# Side-chain swaps in a nanobody against a Tenacibaculum SMI1/KNR4 family protein

The target was an SMI1/KNR4 family protein from Tenacibaculum: MEWKFKKNSLDNSQIKLIEQELSVKLPIEFVALIKQNNGARPSKNSYDLKNEKGKFFDSLIDYSFEEKNNVVAVYKRLKTDSVNKMIPFGEDGFGNYICFNYVNEENPNVVFYDHEINEVIEMTNSFNEFLDLLY

The starting binder was a nanobody, numbered here sequentially along its chain: QVQLVESGGGLVRTGGSLRLSCAASGSISEYYIMKWYRQAPGLQREWIATISSLGKSDYASSVEGRFTGSRENEETVYLYLNNLEPEDTAVYYCEVTDFRTVETYWGQGTQVTVSS

Predicted starting complex, target first:
């Protein structure tokens, strides 16, 4: 997997502030990736979901607050009626988001948030399994 | 460079109320964590409140239900102190951490004195 069009790099202190603000523990493998690849686009950018083939994954969400459309801004726009805390990490460029879904503060699964109907679709049990879906 | 200025301290009787403010003199981002601390004579500095850019508020058990923090605008946060007791006598400090720079700023403090 190649990552292009990176935003500002992140360090551990920024990650800790984000985890504190959102009251979650981000997956270790995700943190390792975004430190150098914050906001980047993957070379494999297609995935299948339900009956739909070849859905587009545009980019990782900005965690450096360089962009207006950063992790906190997107989090605030997600529906707040969800029982589980959903932390966005990816976007498709059409207003939908791929999120960590937290039943507690650790070990999230990965879900797709459909902004048109405010529905959540389960995708994988981990971030690395999500990356393995990309082709 | 950001400077923080606390104000609103003073002398008040038991059961009284005060409003403290923490005002930034420079630009901080809209993504921040603000904390309030106090230091009573002869004691260590004590965390009492956190107010974040998400509007989340958290309080030490010693002040919960009596103190309330709120954000007025991009430069000013308030701490409302109600039902004050002599044990609330302290210098009150605000601290701001900016998410973009991870820089932390402190104010000089404001004195609150509660008489019996």
């Amino acid at each position: 997997m190649e990552w292009k069009f990176k935003k500002n790099s992140l360090d551990n202190s920024q990650i800790k502030l984000i985890e504190q603000e959102l009251s979650v523990k981000l997956p270790i493998e995700f943190v390792a990736l975004i430190k150098q690849n914050n906001g980047a686009r993957p070379s494999k950018n297609s995935y299948d979901l339900k009956n739909e083939k070849g859905k587009f994954f545009d980019s990782l969400i900005d965690y450096s607050f360089e962009e207006k459309n950063n992790v906190v801004a997107v989090y605030k726009r997600l529906k707040t009626d969800s029982v589980n805390k959903m932390i966005p990490f990816g976007e498709d460029g059409f207003g939908n988001y791929i999120c960590f879904n937290y039943v507690n503060e650790e070990n999230p699964n990965v879900v797709f948030y459909d902004h048109e109907i405010n529905e959540v679709i389960e995708m994988t049990n981990s971030f690395n399994e999500f990356l393995d879906l990309l082709y | 460079q950001v400077q923080l200025v606390e104000s609103g301290g003073g002398l008040v009787r038991t059961g009284g109320s005060l409003r403290l403010s923490c005002a930034a003199s420079g630009s901080i981002s809209e993504y921040y964590i603000m904390k309030w601390y106090r230091q009573a004579p002869g004691l260590q500095r004590e965390w009492i409140a956190t107010i974040s850019s998400l509007g989340k508020s958290d309080y030490a058990s010693s002040v919960e239900g009596r103190f309330t923090g709120s954000r007025e605008n991009e430069e000013t946060v308030y701490l409302y102190l109600n039902n004050l007791e002599p044990e609330d006598t302290a210098v009150y400090y605000c601290e701001v951490t900016d998410f973009r720079t991870v820089e932390t700023y402190w104010g000089q403090g404001t004195q609150v004195t509660v008489s019996s």

All structures and changes in binding described here were computational predictions, and none was measured.

## Round 1: Ser52→Arg

The swap Ser52→Arg, in the binder's CDR2 loop, ranked worse than the starting design. Serine had formed a hydrogen bond with target Glu21. Although arginine can pair with glutamate, this variant could not be placed reliably on the target, so its contacts offered no explanation. The starting design remained the running best.

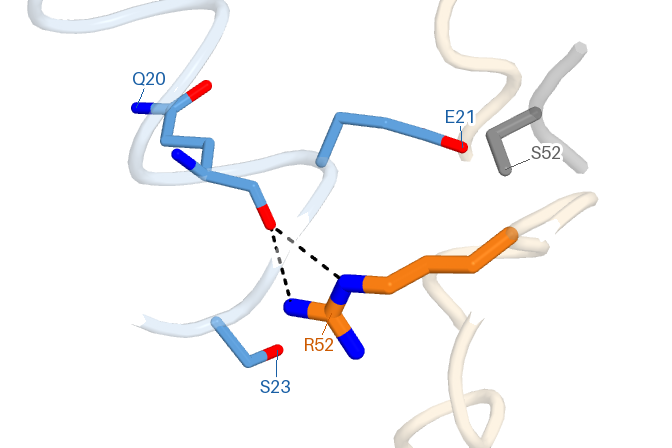
Ser52→Arg beside target Gln20, Glu21 and Ser23, with the old side chain gray, the new one orange and target residues blue. Dashes in these pictures mark polar contacts in a single prediction; some don't hold up in repeat predictions, and the text doesn't count them.

## Round 2: Ser52→Arg + Ser57→Ala

Predicted affinity rose with Ser52→Arg + Ser57→Ala, and this CDR2 pair was carried forward. Arg52 lay against target Glu21 and hydrogen-bonded to that residue's backbone and to target Ser23, while binder Arg100 gained a contact with target Glu66. Position 57 had no lasting contact with the target as either serine or alanine. Since arginine alone had ranked worse, Ala57 may have helped indirectly, perhaps through the shape of the loop, but it was never tested by itself.

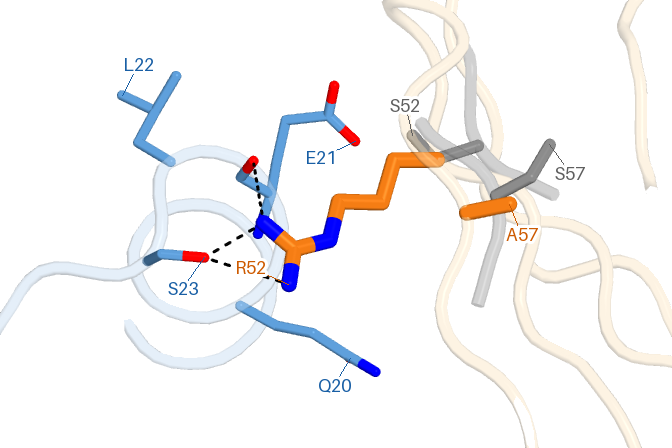
Ser52→Arg + Ser57→Ala, shown with target Gln20, Glu21, Leu22 and Ser23.

## Round 3: Arg52→Leu + Val102→Met

Combining Arg52→Leu in CDR2 with Val102→Met in CDR3 caused a large predicted loss. In the running best, Arg52 supplied hydrogen bonds and Val102 rested against target Ser13, Gln14 and Leu17, whereas the variant yielded no dependable complex. A leucine side chain cannot hydrogen-bond, and methionine is longer and more flexible than valine, so either swap could have been responsible.

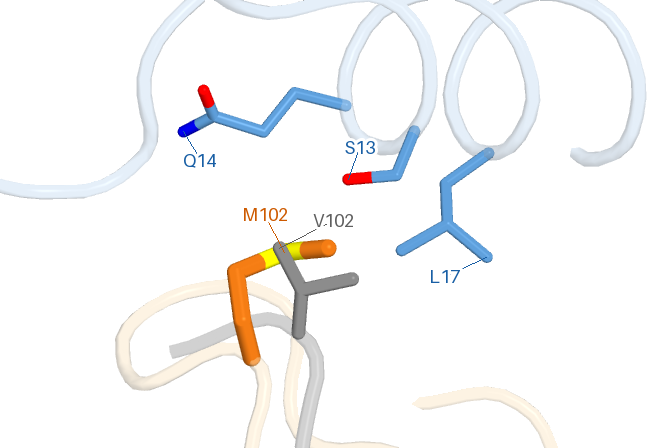
Val102→Met near target Ser13, Gln14 and Leu17.

## Round 4: Val102→Ile

With Val102→Ile, the design ranked worse than the running best. Isoleucine kept the contacts with target Gln14 and Leu17 but lost the one with Ser13. Both side chains are branched and hydrophobic, which suggested that this stretch of target helix accommodated the smaller valine more comfortably.

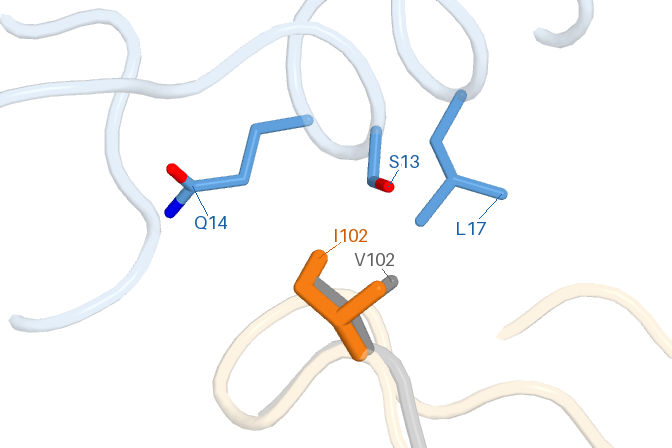
Val102→Ile alongside target Ser13, Gln14 and Leu17.

## Round 5: Ser53→Asn

Predicted affinity fell sharply after Ser53→Asn in CDR2. The backbone of Ser53 had hydrogen-bonded to target Glu21, and with asparagine the binder's position became uncertain. Asparagine offers the same backbone groups, so its larger side chain may have disturbed the close approach that the bond required.

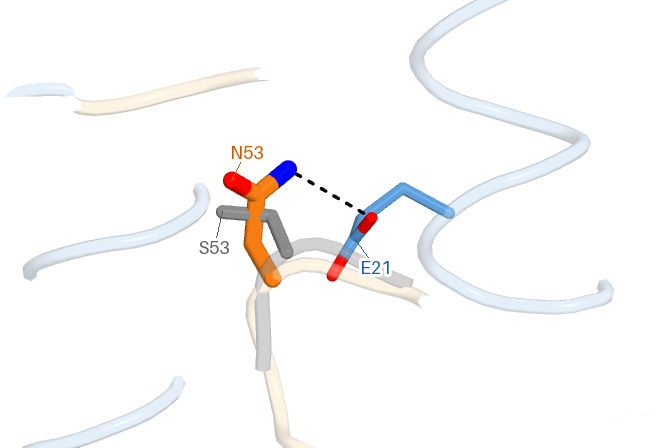
Ser53→Asn next to target Glu21.

## Round 6: Leu54→His

The CDR2 swap Leu54→His ranked far worse. Leucine had nestled against Val72, Tyr75 and Lys76 on a target helix while its backbone hydrogen-bonded to target Glu21. No trustworthy arrangement emerged for histidine, whose flat, polar ring was probably a poor substitute for an aliphatic group on this largely nonpolar surface.

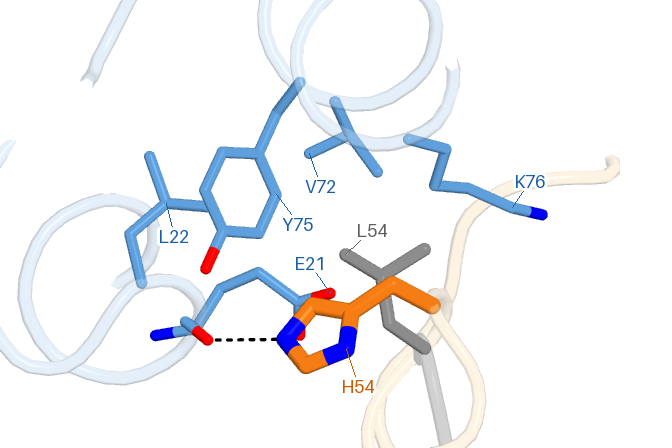
Leu54→His among target Glu21, Leu22, Val72, Tyr75 and Lys76.

## Round 7: Met34→Thr

Met34→Thr, in CDR1, brought a predicted gain and became part of the running best. Neither residue was in consistent contact with the target, so the interface did not explain the result. An effect on how the nanobody supported its loops was one possibility.

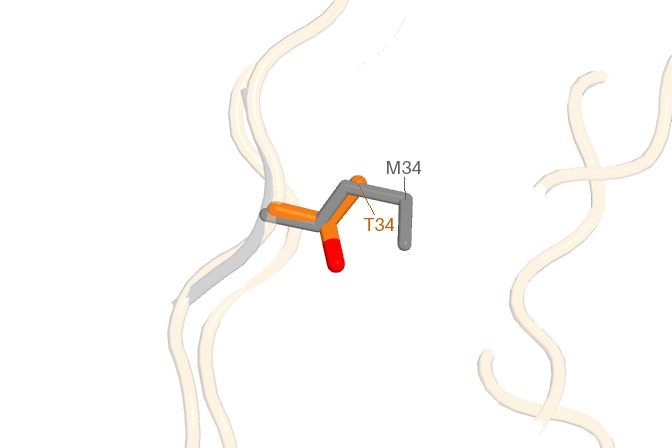
Met34→Thr, with no target residue near enough to be drawn.

## Round 8: Ser53→Arg + Phe99→Ala

A large predicted loss followed Ser53→Arg + Phe99→Ala. Ser53 had made its backbone bond to target Glu21, and Phe99 in CDR3 had pressed against target Leu17, Glu21 and Phe65. The variant found no well-defined placement. Arginine might have crowded CDR2 and alanine might have left a hydrophobic gap, but this round could not separate the two effects.

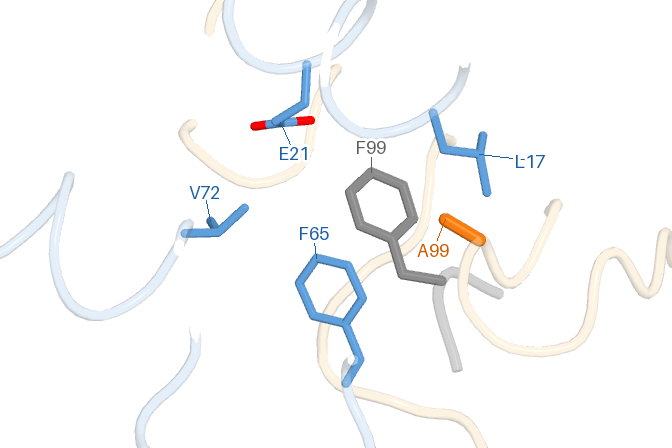
Phe99→Ala, with the variant overlaid on the earlier design's pose, near target Leu17, Glu21, Phe65 and Val72.

## Round 9: Tyr31→Ile

The design carrying Tyr31→Ile in CDR1 ranked far worse than the running best. Tyrosine had lain against target Phe65 and Val72, while the isoleucine complex was too uncertain to interpret. Hydrophobic character alone appeared insufficient here, perhaps because the site needed the reach and broad face of an aromatic ring.

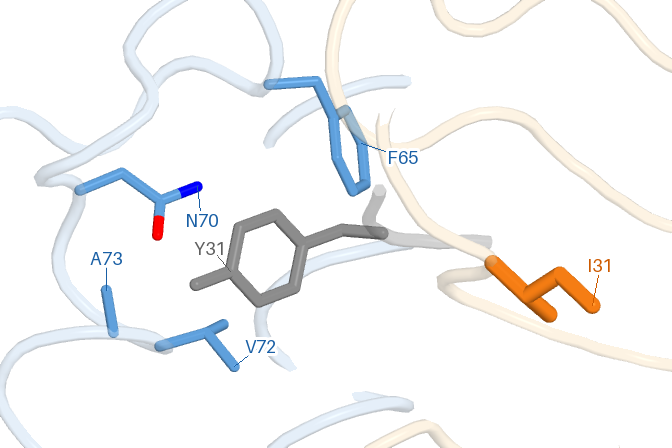
Tyr31→Ile beside target Phe65, Asn70, Val72 and Ala73.

## Round 10: Tyr31→Leu + Thr97→Asn

Tyr31→Leu + Thr97→Asn lowered predicted affinity by a wide margin. Leu31 still touched target Phe65 and Val72, and Asn97 in CDR3 met target Leu17 as threonine had. Elsewhere, binder Ser53 gained a hydrogen bond to target Glu21, and binder Lys56 came near the similarly charged target Lys85. The missing ring, a polar amide beside a leucine, or charge repulsion could each have contributed, and neither swap could be singled out.

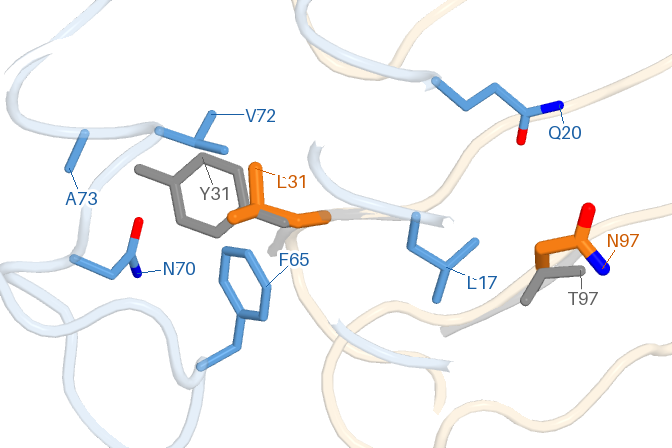
Tyr31→Leu + Thr97→Asn with target Leu17, Gln20, Phe65, Asn70, Val72 and Ala73.

## Round 11: Arg100→Lys

In CDR3, Arg100→Lys produced a predicted loss. Arginine had stretched along Phe65 and Glu66 in a target loop, whereas lysine only grazed Phe65. Because the positive charge was preserved, the difference probably lay in arginine's greater length and flat guanidinium group.

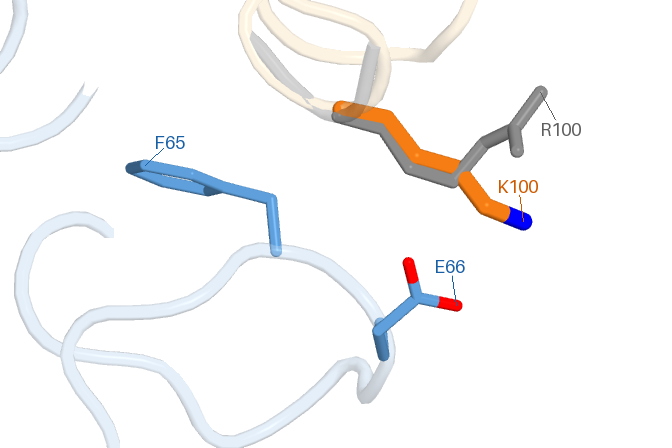
Arg100→Lys near target Phe65 and Glu66.

## Round 12: Ser53→Arg

On its own, Ser53→Arg ranked far worse. Serine's backbone had bonded to target Glu21, but no credible binding geometry was found with arginine, despite its complementary charge. Together with the asparagine result, this suggested that position 53 needed a small side chain. It also meant that the loss in round 8 could not be pinned on Phe99→Ala.

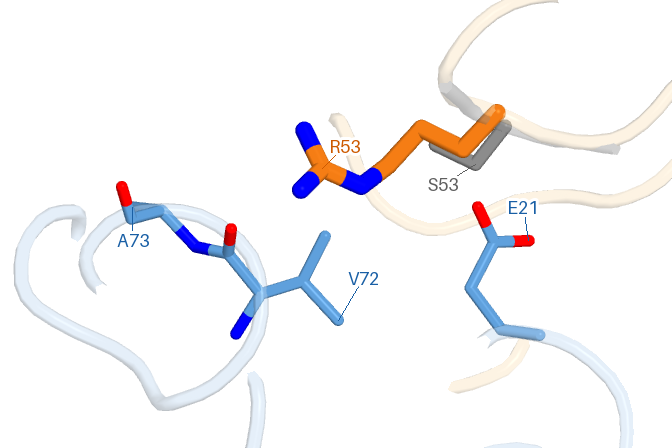
Ser53→Arg, with the variant superimposed on the earlier design's pose, beside target Glu21, Val72 and Ala73.

## Round 13: Leu54→Asn + Phe99→Tyr

Predicted affinity fell steeply with Leu54→Asn + Phe99→Tyr. Leu54 had covered target Val72, Tyr75 and Lys76, and Phe99 had met target Leu17, Glu21 and Phe65. The variant's contacts could not be assigned with confidence. Both swaps added polarity at mainly hydrophobic contacts, where burial was plausibly costly, although their separate shares were unknown.

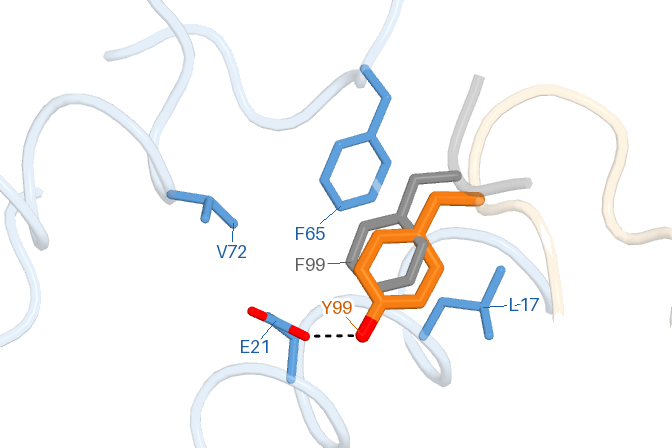
Phe99→Tyr among target Leu17, Glu21, Phe65 and Val72.

## Round 14: Phe99→Leu

Phe99→Leu ranked better and was kept in the running best. Leucine preserved the contacts with target Leu17, Glu21 and Phe65, so a ring was not needed to reach them. Binder Tyr31 now also touched target Asn70, Arg52 hydrogen-bonded to the backbone of target Gln20, and Ser53 added a hydrogen bond to target Glu21, although Arg100 lost its contact with target Glu66. The smaller side chain may have let CDR1 and CDR2 settle more closely onto the target.

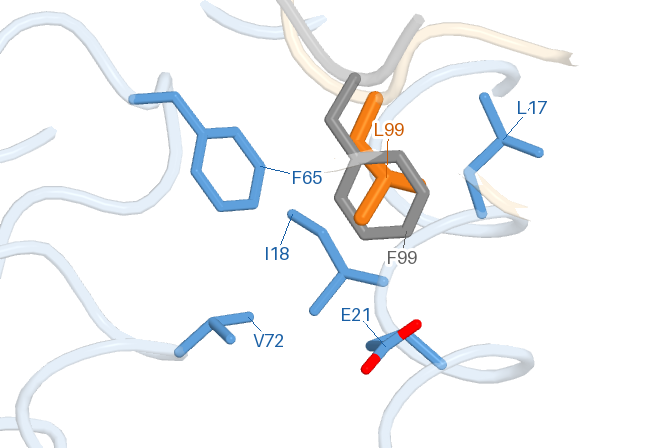
Phe99→Leu with target Leu17, Ile18, Glu21, Phe65 and Val72.

## Round 15: Leu54→Phe

The result of Leu54→Phe was a large predicted loss. Phenylalanine still reached target Val72, Tyr75 and Lys76, but the backbone bond from position 54 to target Glu21 disappeared. In CDR3, Arg100 lost a backbone hydrogen bond to target Gln14, and Val102 parted from target Ser13. The bulkier ring seemed to have shifted the binder, at a cost that separating binder Lys56 from target Lys85 did not offset.

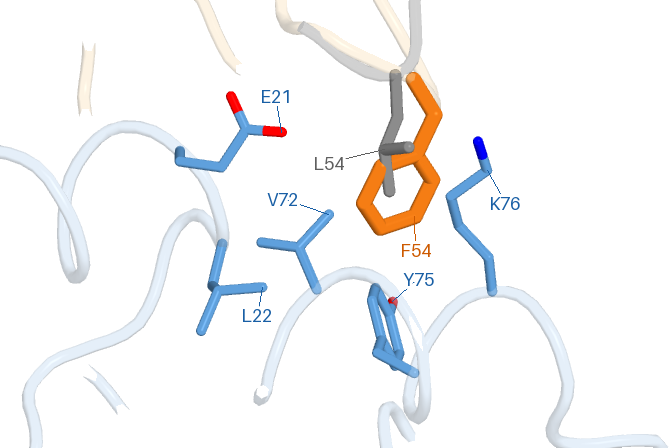
Leu54→Phe beside target Glu21, Leu22, Val72, Tyr75 and Lys76.

## Round 16: Asp98→Trp

The CDR3 swap Asp98→Trp ranked worse. Aspartate had only brushed target Leu17, and the much larger tryptophan did no more, although binder Ile33 gained a contact with that residue. These contacts did not account for the loss, which may have reflected a change within the loop.

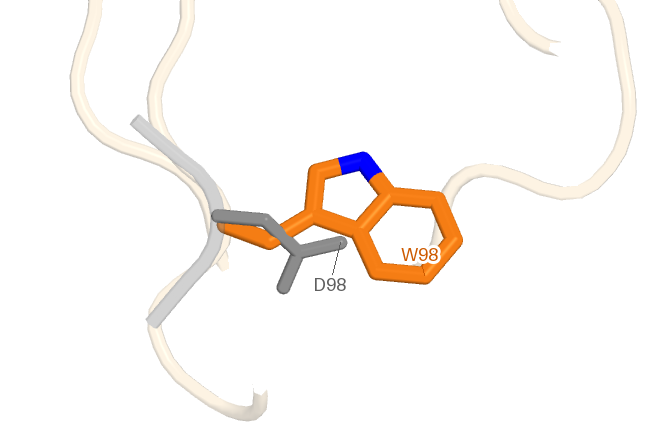
Asp98→Trp, with no target residue lying close enough to appear.

## Round 17: Thr50→Leu

Predicted affinity rose with Thr50→Leu in CDR2, and the variant became the running best. Threonine had scarcely reached target Gln20, whereas leucine sat against it. The longer nonpolar side chain probably filled space beside the target helix, where the methylene groups of glutamine could offer a packing surface despite its polar tip.

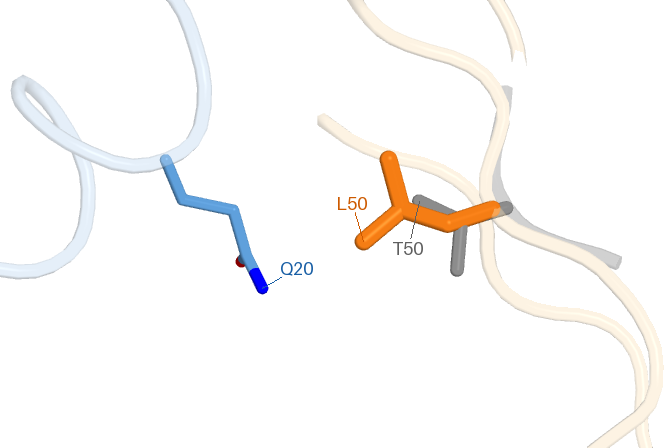
Thr50→Leu next to target Gln20.

## Round 18: Leu99→Tyr

Leu99→Tyr gave a predicted loss against the running best. Tyrosine retained the contacts with target Leu17, Glu21 and Phe65 and added a hydrogen bond to Glu21, while binder Arg100 regained target Glu66. However, the backbones of binder residues 99 and 100 no longer bonded to target Gln14, Tyr31 lost its hydrogen bond to target Asn70, and Ile33 drew away from target Glu21. Accommodating the ring apparently cost more across the interface than the new bond returned.

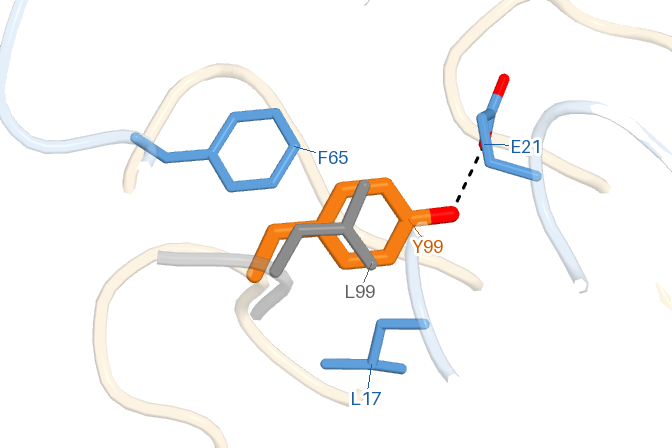
Leu99→Tyr near target Leu17, Glu21 and Phe65.

## Met34→Thr + Thr50→Leu + Ser52→Arg + Ser57→Ala + Phe99→Leu

The best design overall came from round 17. It ranked far better than the starting nanobody, and its interface was predicted with confidence.

Its sequence was: QVQLVESGGGLVRTGGSLRLSCAASGSISEYYITKWYRQAPGLQREWIALIRSLGKADYASSVEGRFTGSRENEETVYLYLNNLEPEDTAVYYCEVTDLRTVETYWGQGTQVTVSS

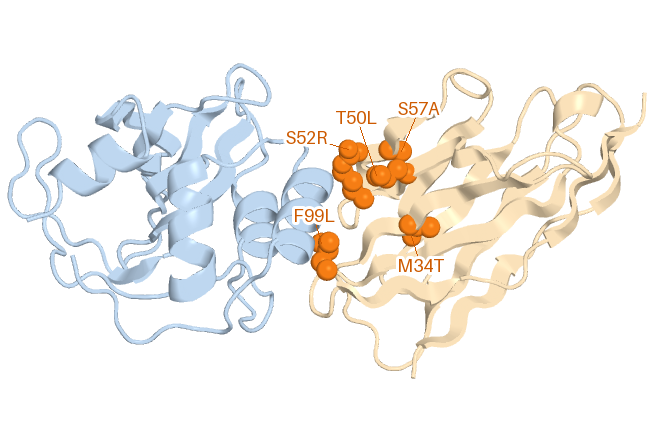
The whole final complex, with the target pale blue, the binder pale orange and the side chains that differ from the start as orange spheres.

## What the predictions favored against this target

The predictions favored a binder that engaged the target helix bearing Gln14, Leu17, Gln20 and Glu21, together with the surface formed by target Phe65, Val72, Tyr75 and Lys76. Target Glu21 was the polar center, held by binder residues 52 to 54. The preferred combination there was arginine at 52, accompanied by Ala57, a small serine at 53, and leucine at 54, which combined nonpolar packing with a backbone hydrogen bond. Binder Leu50 and Ile33 extended the packing to target Gln20.

Elsewhere on the binder, shape appeared to matter as much as hydrophobicity. Position 31 did best with tyrosine against target Phe65, Asn70 and Val72, whereas position 99 did better with leucine than with either ring tried. Arginine was preferred to lysine at 100, and valine to isoleucine at 102. Thr97 stayed against target Leu17 but was never varied alone, and Thr34 was favored without any steady contact.

The predictions argued against enlarging binder Ser53, making Leu54 polar or aromatic, replacing Tyr31 with an aliphatic residue, or placing tryptophan at 98. They also disfavored bulkier side chains that kept their own contacts while the backbone hydrogen bonds to target Gln14 or Glu21 were lost.